One phenylalanine on a target helix stood out at this site, with three hydrophobic binder side chains gathered against its ring. The target was EGF domain-specific O-linked N-acetylglucosamine transferase from Dreissena polymorpha, and the binder was an 83-residue helical minibinder. Every structure and binding effect here came from computation, not measurement.

Target sequence: MLWPTVGYDSPLNEHELKGVPKLEEFRTFFLRQHGIAINDKLSCDNLTIVFLWRRDYVAHPRNPSGTVSRKIKNEEEVVAAAKQHLREHSILDIQIDLLAMRDQLKMVSHTDILIGMHGAGLSHTLFLPRHAGLIELYPTYWSTANVHFKGMARWRGLYYRSWQNSDITKELNDKYTVVNVNSVISLLSSMVHEICTS

Starting binder: SFLSVLKAFLKGIKDPSEAREYVREVFEEEGDSFAYDLYEFFKNILFFIKNDPELKKVKNSKEVIKKLSKVVKSFEEQLKEKR

Co-folded model of the target and the binder:
């Protein structure tokens, strides 16, 4: 499945993909269906970096608690550090599934670096600009064997980095992780360099 | 190819009941808002494959279209139940 929700096998583990025929045409088609023109212009003077959050939902019968996994506790600290260290770049953060699809796609089509915890929101990698990159974060308790989003980045020839928390004391109750701020900033700085020196 | 990747993604969807279970898990694990977005994505990718002359000629395109149609139908049914 393109968007398996939990711990499923990934067919991408068995496929080496270097470009997928018609994927860029589908990207153009899907964006056009939402009134969005392709934006593949790289402006290294001001990249747009978007953090995707996962947050609990309103409870319902199939998920009575509304609780989700792979949440970041220190969202504000990470954003503040990113703004401080990457002052020339635009730092945005969002729980993207709260937006209408058109607004999700509009934001993503202008995003140079997408970063967030492993999860369905990273499927937006399919709609990033051609020069873009994905940074995928993992808590300690989540297997990195599922390479769905790494595979999507490879399909499109995008830059990709991942990070997994190795400090169990930063895994809090209710599936929150205190991410290492310096590690996240280092990943962002490295990806800015990769995007802008090609 | 694109269809080979989709076929691999759909390998677990053998009949309507498996499609229904997949969709149920999406609603349960990711919530209604994401489920609606995923429904729209699958509906559009199905339309794209059905109308692209090159993808229609690829081996097993009928199988991919058939499986994707089951998933889209299951989304439609479960969205109807939630109104």
């Amino acid at each position: 499945m393109l968007w398996p929700t939990v711990g499923y096998d990934s067919p991408l583990n068995e496929h080496e993909l270097k470009g997928v025929p018609k994927l860029e045409e589908f990207r153009t088609f899907f964006l056009r269906q939402h009134g969005i023109a392709i934006n593949d212009k790289l402006s290294c003077d001001n990249l747009t970096i978007v953090f995707l959050w996962r947050r609990d939902y309103v409870a319902h019968p199939r998920n009575p608690s509304g609780t989700v996994s792979r949440k970041i506790k220190n969202e504000e600290e990470v954003v503040a550090a990113a703004k401080q260290h990457l002052r020339e770049h635009s730092i945005l953060d969002i729980q993207i599934d709260l937006l209408a699809m058109r607004d999700q796609l509009k934001m993503v089509s202008h995003t140079d670096i997408l970063i967030g915890m492993h999860g369905a929101g990273l499927s937006h990698t399919l709609f990033l600009p051609r020069h873009a990159g994905l940074i995928e974060l993992y808590p300690t308790y989540w297997s990195t064997a599922n390479v769905h989003f790494k595979g999507m980045a490879r399909w499109r020839g995008l830059y990709y980095r991942s990070w997994q928390n190795s400090d169990i004391t930063k895994e809090l109750n209710d599936k929150y992780t205190v991410v290492n701020v310096n590690s996240v900033i280092s990943l962002l700085s490295s990806m800015v360099h990769e995007i802008c020196t090609s | 190819s694109f269809l080979s990747v989709l076929k691999a993604f759909l390998k677990g969807i053998k009949d309507p009941s498996e499609a229904r279970e997949y969709v149920r898990e999406v609603f349960e694990e990711e919530g209604d808002s994401f489920a609606y977005d995923l429904y729209e994505f699958f509906k559009n990718i199905l339309f794209f494959i059905k109308n692209d002359p090159e993808l229609k000629k690829v081996k097993n395109s009928k199988e991919v279209i058939k499986k994707l149609s089951k998933v889209v139908k299951s989304f439609e049914e479960q969205l109807k139940e939630k109104r």

That phenylalanine was F26, which formed an aromatic patch with target F29 and F30. The binder's third helix lay across it, while its second helix reached toward target R54 and R62. Each variant was compared with its parent, the best design so far.

## Variant 1: position 37

Think of D to E at position 37 as a neutral mutation for predicted binding. Both side chains, on the third helix, packed against target M101 and hydrogen-bonded to Q104, so the extra methylene was apparently tolerated. Binder E40 also settled against M101, but the parent was kept.

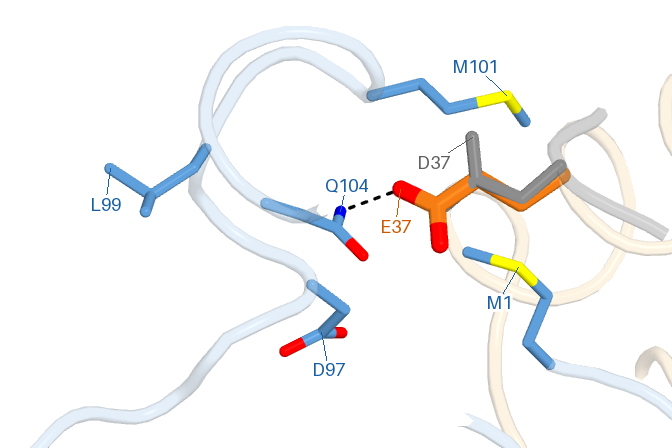
D to E at position 37 near target M101 and Q104, with the old side chain gray, the new one orange and target residues blue. The close-ups each come from a single predicted structure, whose polar contacts are dashed; the text counts only contacts that most of the models share.

## Variant 2: positions 2, 30 and 40

All told, the variant with F to Y at position 2, E to P at position 30 and E to S at position 40 was predicted to bind more weakly. It had no reliable pose. Binder F2 had rested on target V20 and L23, E30 had formed a salt bridge with R54, and E40 had only grazed the target. Proline cannot make that bridge, a plausible but unisolated cause.

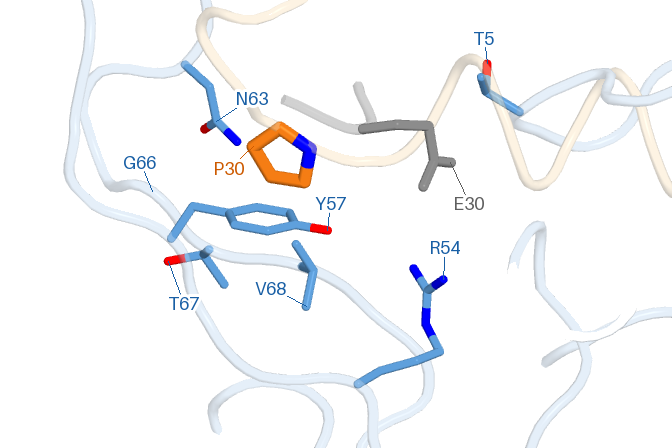
E to P at position 30, overlaid on the parent's pose, near target R54, Y57 and N63.

## Variant 3: position 27

With F to E at position 27, computed binding was judged worse than the parent's, and placement became uncertain. Binder F27 had only brushed target H60 and R62, which explained little. The ring may have supported the binder's own fold.

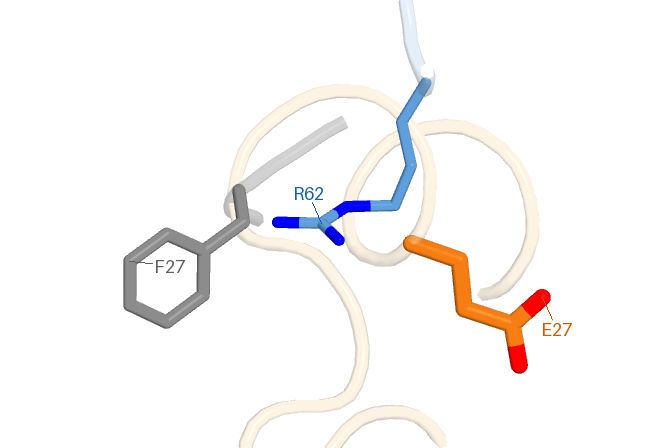
F to E at position 27, overlaid on the parent's pose, near target R62.

## Variant 4: positions 13, 22 and 41

Combining I to W at position 13, Y to W at position 22 and F to V at position 41 gave weaker expected binding, with no dependable pose. Binder I13 had lacked steady target contact and Y22 had skimmed M1 and W3, whereas F41 had nestled among L2, F26, F30, L126 and F127. Valine may have been too short there, or either tryptophan too bulky.

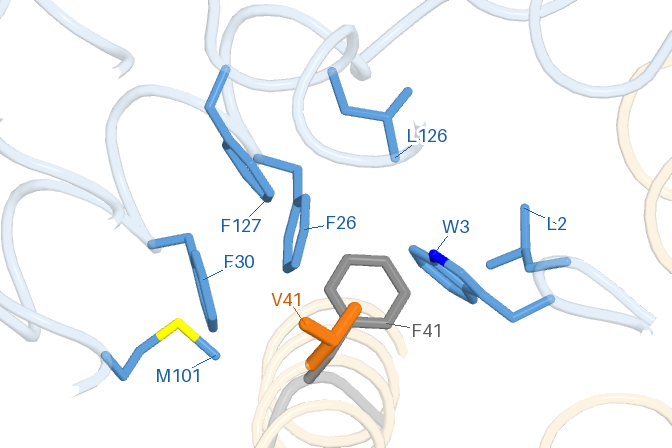
F to V at position 41, overlaid on the parent's pose, among target F26, F30, L126 and F127.

## Variant 5: positions 9, 34 and 41

Think of F to L at position 9, F to A at position 34 and F to I at position 41 as a joint downgrade to predicted binding. No convincing pose emerged. Binder F9 had been marginal to the interface, F34 had leaned on target A120, and F41 had occupied the hydrophobic pocket by F127. Three rings vanished together, so none could be blamed individually.

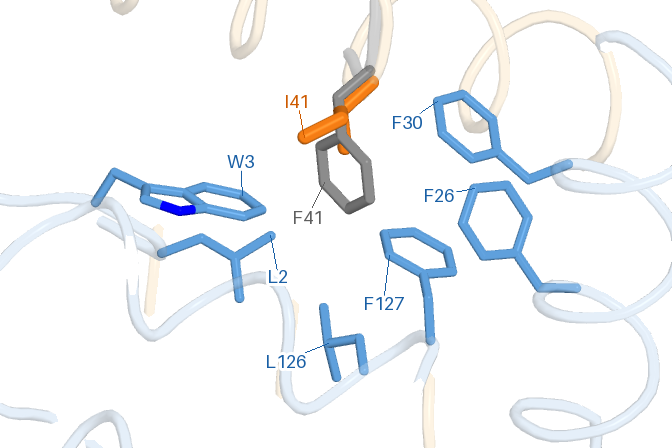
F to I at position 41, overlaid on the parent's pose, among target F26, F30, L126 and F127.

## Variant 6: positions 5, 34 and 48

All told, V to A at position 5, F to N at position 34 and F to H at position 48 weakened modelled binding and left the pose unresolved. Binder V5 had packed against target W155, F34 against A120, and F48 against E25, F26 and F29. Each replacement was smaller or more polar, so the combination probably buried less hydrophobic surface.

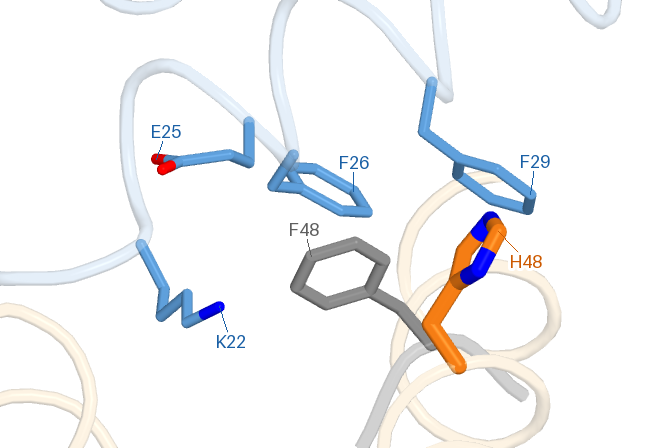
F to H at position 48, overlaid on the parent's pose, near target E25, F26 and F29.

## Variant 7: positions 6, 22 and 42

The variant with L to R at position 6, Y to Q at position 22 and F to Y at position 42 was judged worse in predicted binding. It could not be placed with confidence. Binder L6 had made no consistent target contact, while Y22 and F42 had lightly touched the target's N-terminus. These more polar replacements may have unsettled the binder's core.

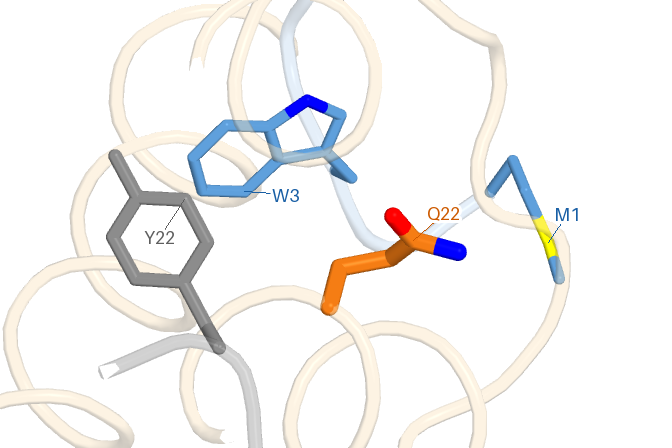
Y to Q at position 22, near target M1 and W3.

## Variant 8: positions 4, 37 and 47

Together, S to K at position 4, D to N at position 37 and F to E at position 47 gave stronger expected binding, and this variant became the parent. Position 4 stayed clear of the target, and N37 kept aspartate's contacts with target M101 and Q104. E47 gave up the ring's packing on target F29, while binder V5 gained V20. The contacts did not explain the improvement, although all three mutations carried forward.

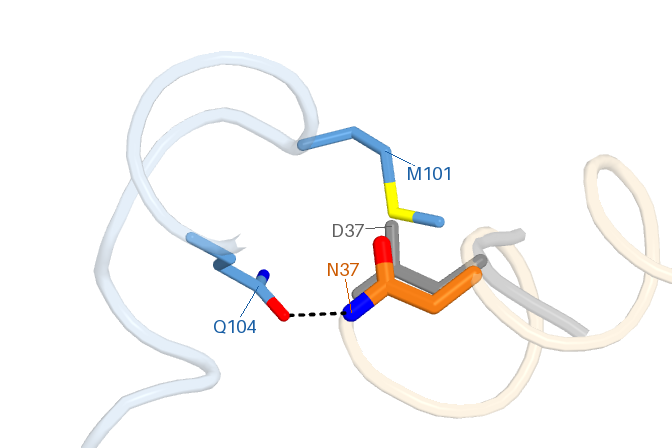
D to N at position 37, beside target M101 and Q104.

## Variant 9: position 48

Think of F to L at position 48 as a severe downgrade to predicted binding. Binder F48 had covered target E25, F26 and F29, and with leucine no trustworthy pose remained. Since leucine is also hydrophobic, the patch seemed to need a broad, flat, nonpolar ring, consistent with the earlier histidine variant.

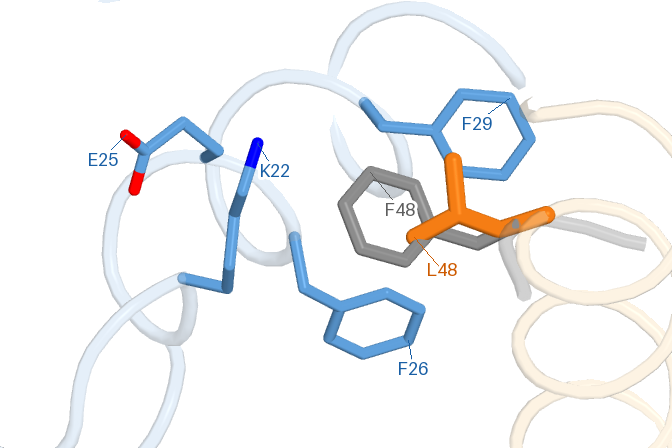
F to L at position 48, overlaid on the parent's pose, near target E25, F26 and F29.

## Variant 10: position 30

All told, E to D at position 30 left modelled binding about the same, and the parent stayed. Aspartate kept the salt bridge to target R54 and the packing on A120, and added a bridge to R70. Binder V5 lost target V20 and L38 lost W3, perhaps offsetting that gain.

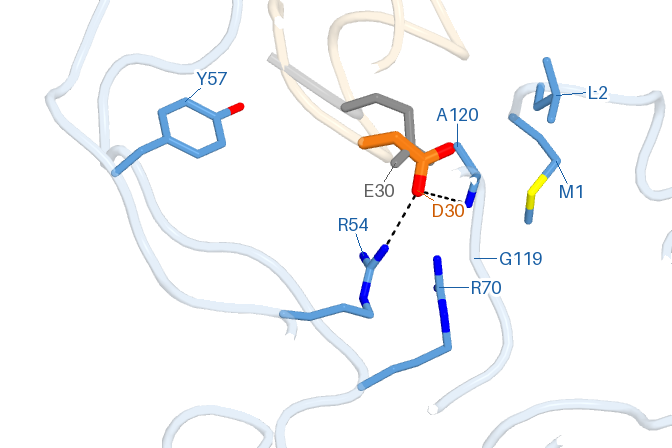
E to D at position 30, near target R54, R70 and A120.

## Variant 11: position 32

With D to E at position 32, computed binding was judged equivalent, so the parent was retained. Both acids merely brushed target H60 from the start of the third helix, where length seemed to matter little.

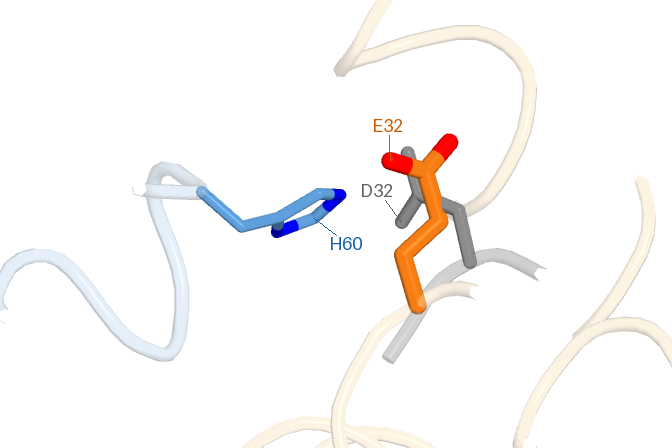
D to E at position 32, near target H60.

## Variant 12: position 1

The variant with S to F at position 1 was expected to bind far more weakly, and its pose was uncertain. The binder's terminal serine had just reached target V20 and P21. A large ring might have crowded that loop, but such faint contacts hardly accounted for so large a loss.

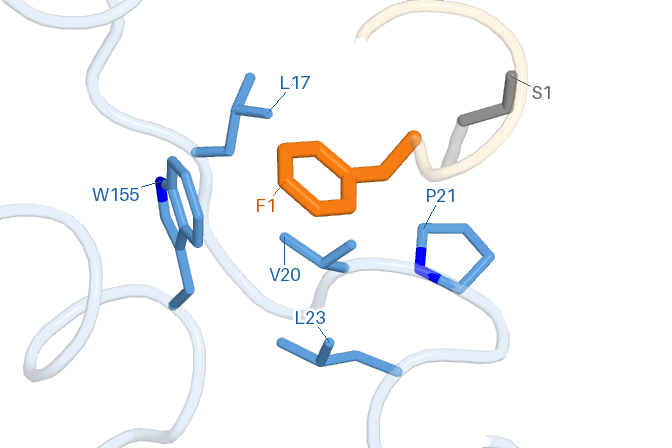
S to F at position 1, overlaid near target V20, P21 and L23.

## Variant 13: position 22

Think of Y to I at position 22 as a downgrade to predicted binding. Binder Y22, on the second helix, had packed against target P4 in this parent, whereas the variant had no reliable pose. Aromatic rings pack well against proline, but the earlier tryptophan and glutamine variants also lost, albeit with other mutations, so tyrosine's particular shape may have mattered.

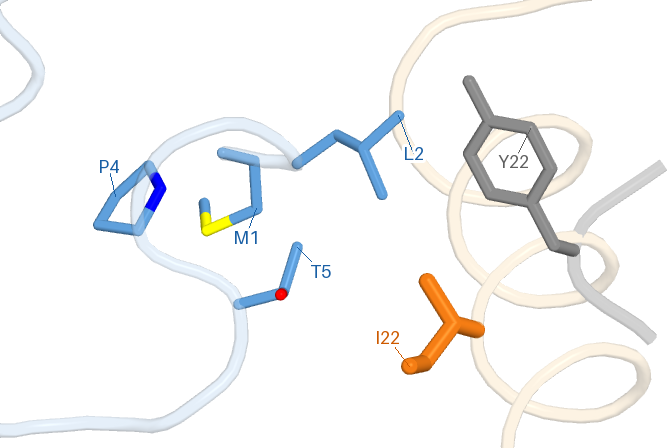
Y to I at position 22, near target M1, L2 and P4.

## Variant 14: position 41

All told, F to I at position 41 made predicted binding far stronger, giving a new parent. The ring had contacted target W3, F26, L126 and F127, while isoleucine touched F30 and F127. Binder S33 gained a hydrogen bond to the backbone of target D97, F34 moved from A120 to L52, and V5 lost V20. The smaller side chain may have let the helix seat better. Variant 5 had included this mutation, so its loss presumably reflected the accompanying mutations or the different parent.

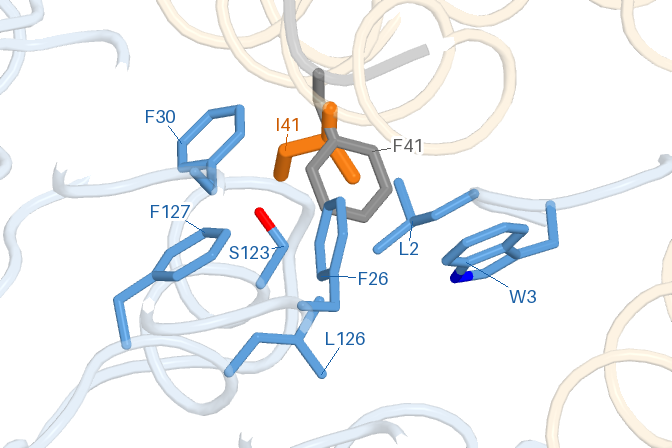
F to I at position 41, among target W3, F26, F30 and F127.

## Variant 15: position 44

With G replacing N at position 44, computed binding was judged better, and the mutation was kept. Asparagine had pressed against target F26, F29 and F30, which glycine only skimmed. Binder E47 gained a hydrogen bond to target Q33, and F48 reached K22. Removing a polar amide from the aromatic patch may have allowed a closer fit, outweighing glycine's usual cost in a helix.

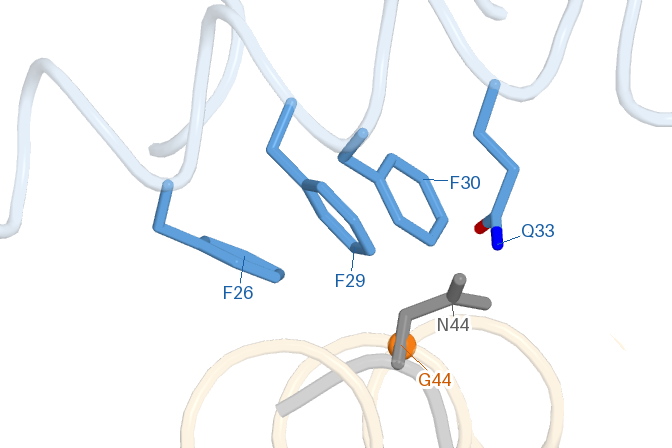
N to G at position 44, facing target F26, F29, F30 and Q33.

## What the predictions favored

The best design combined K4, N37, I41, G44 and E47. It had a confidently modelled interface and far better predicted binding than the start.

Final binder: SFLKVLKAFLKGIKDPSEAREYVREVFEEEGDSFAYNLYEIFKGILEFIKNDPELKKVKNSKEVIKKLSKVVKSFEEQLKEKR

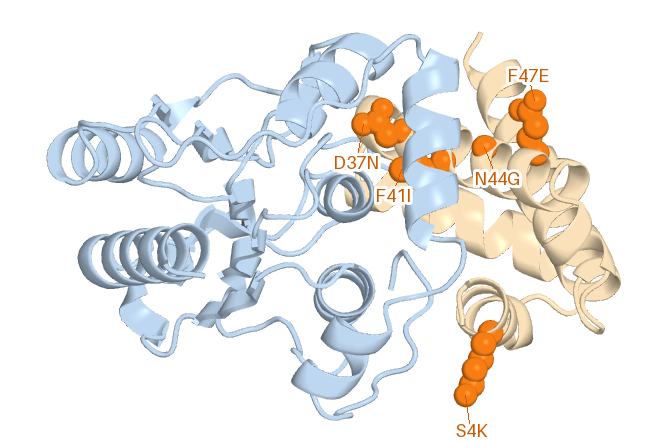
The final complex, with the target pale blue, the binder pale orange and side chains that differ from the start as orange spheres.

The predictions favored a third helix fitted closely to the target's aromatic surface: phenylalanine at binder position 48 over target F26 and F29, glycine at 44, and isoleucine at 41, finally against W3 and F127. Binder F34 and I45 added hydrophobic packing, though neither was tested alone.

Around that core, the models favored an acid of either length at position 30 facing target R54 and R70, and a hydrogen-bonding side chain at 37 for Q104. Binder D52 and E54, never varied, paired with target K22. The predictions argued against leucine at 48, a bulky ring at 1, and giving up Y22 or F27, even though those two had only modest contacts in their parents.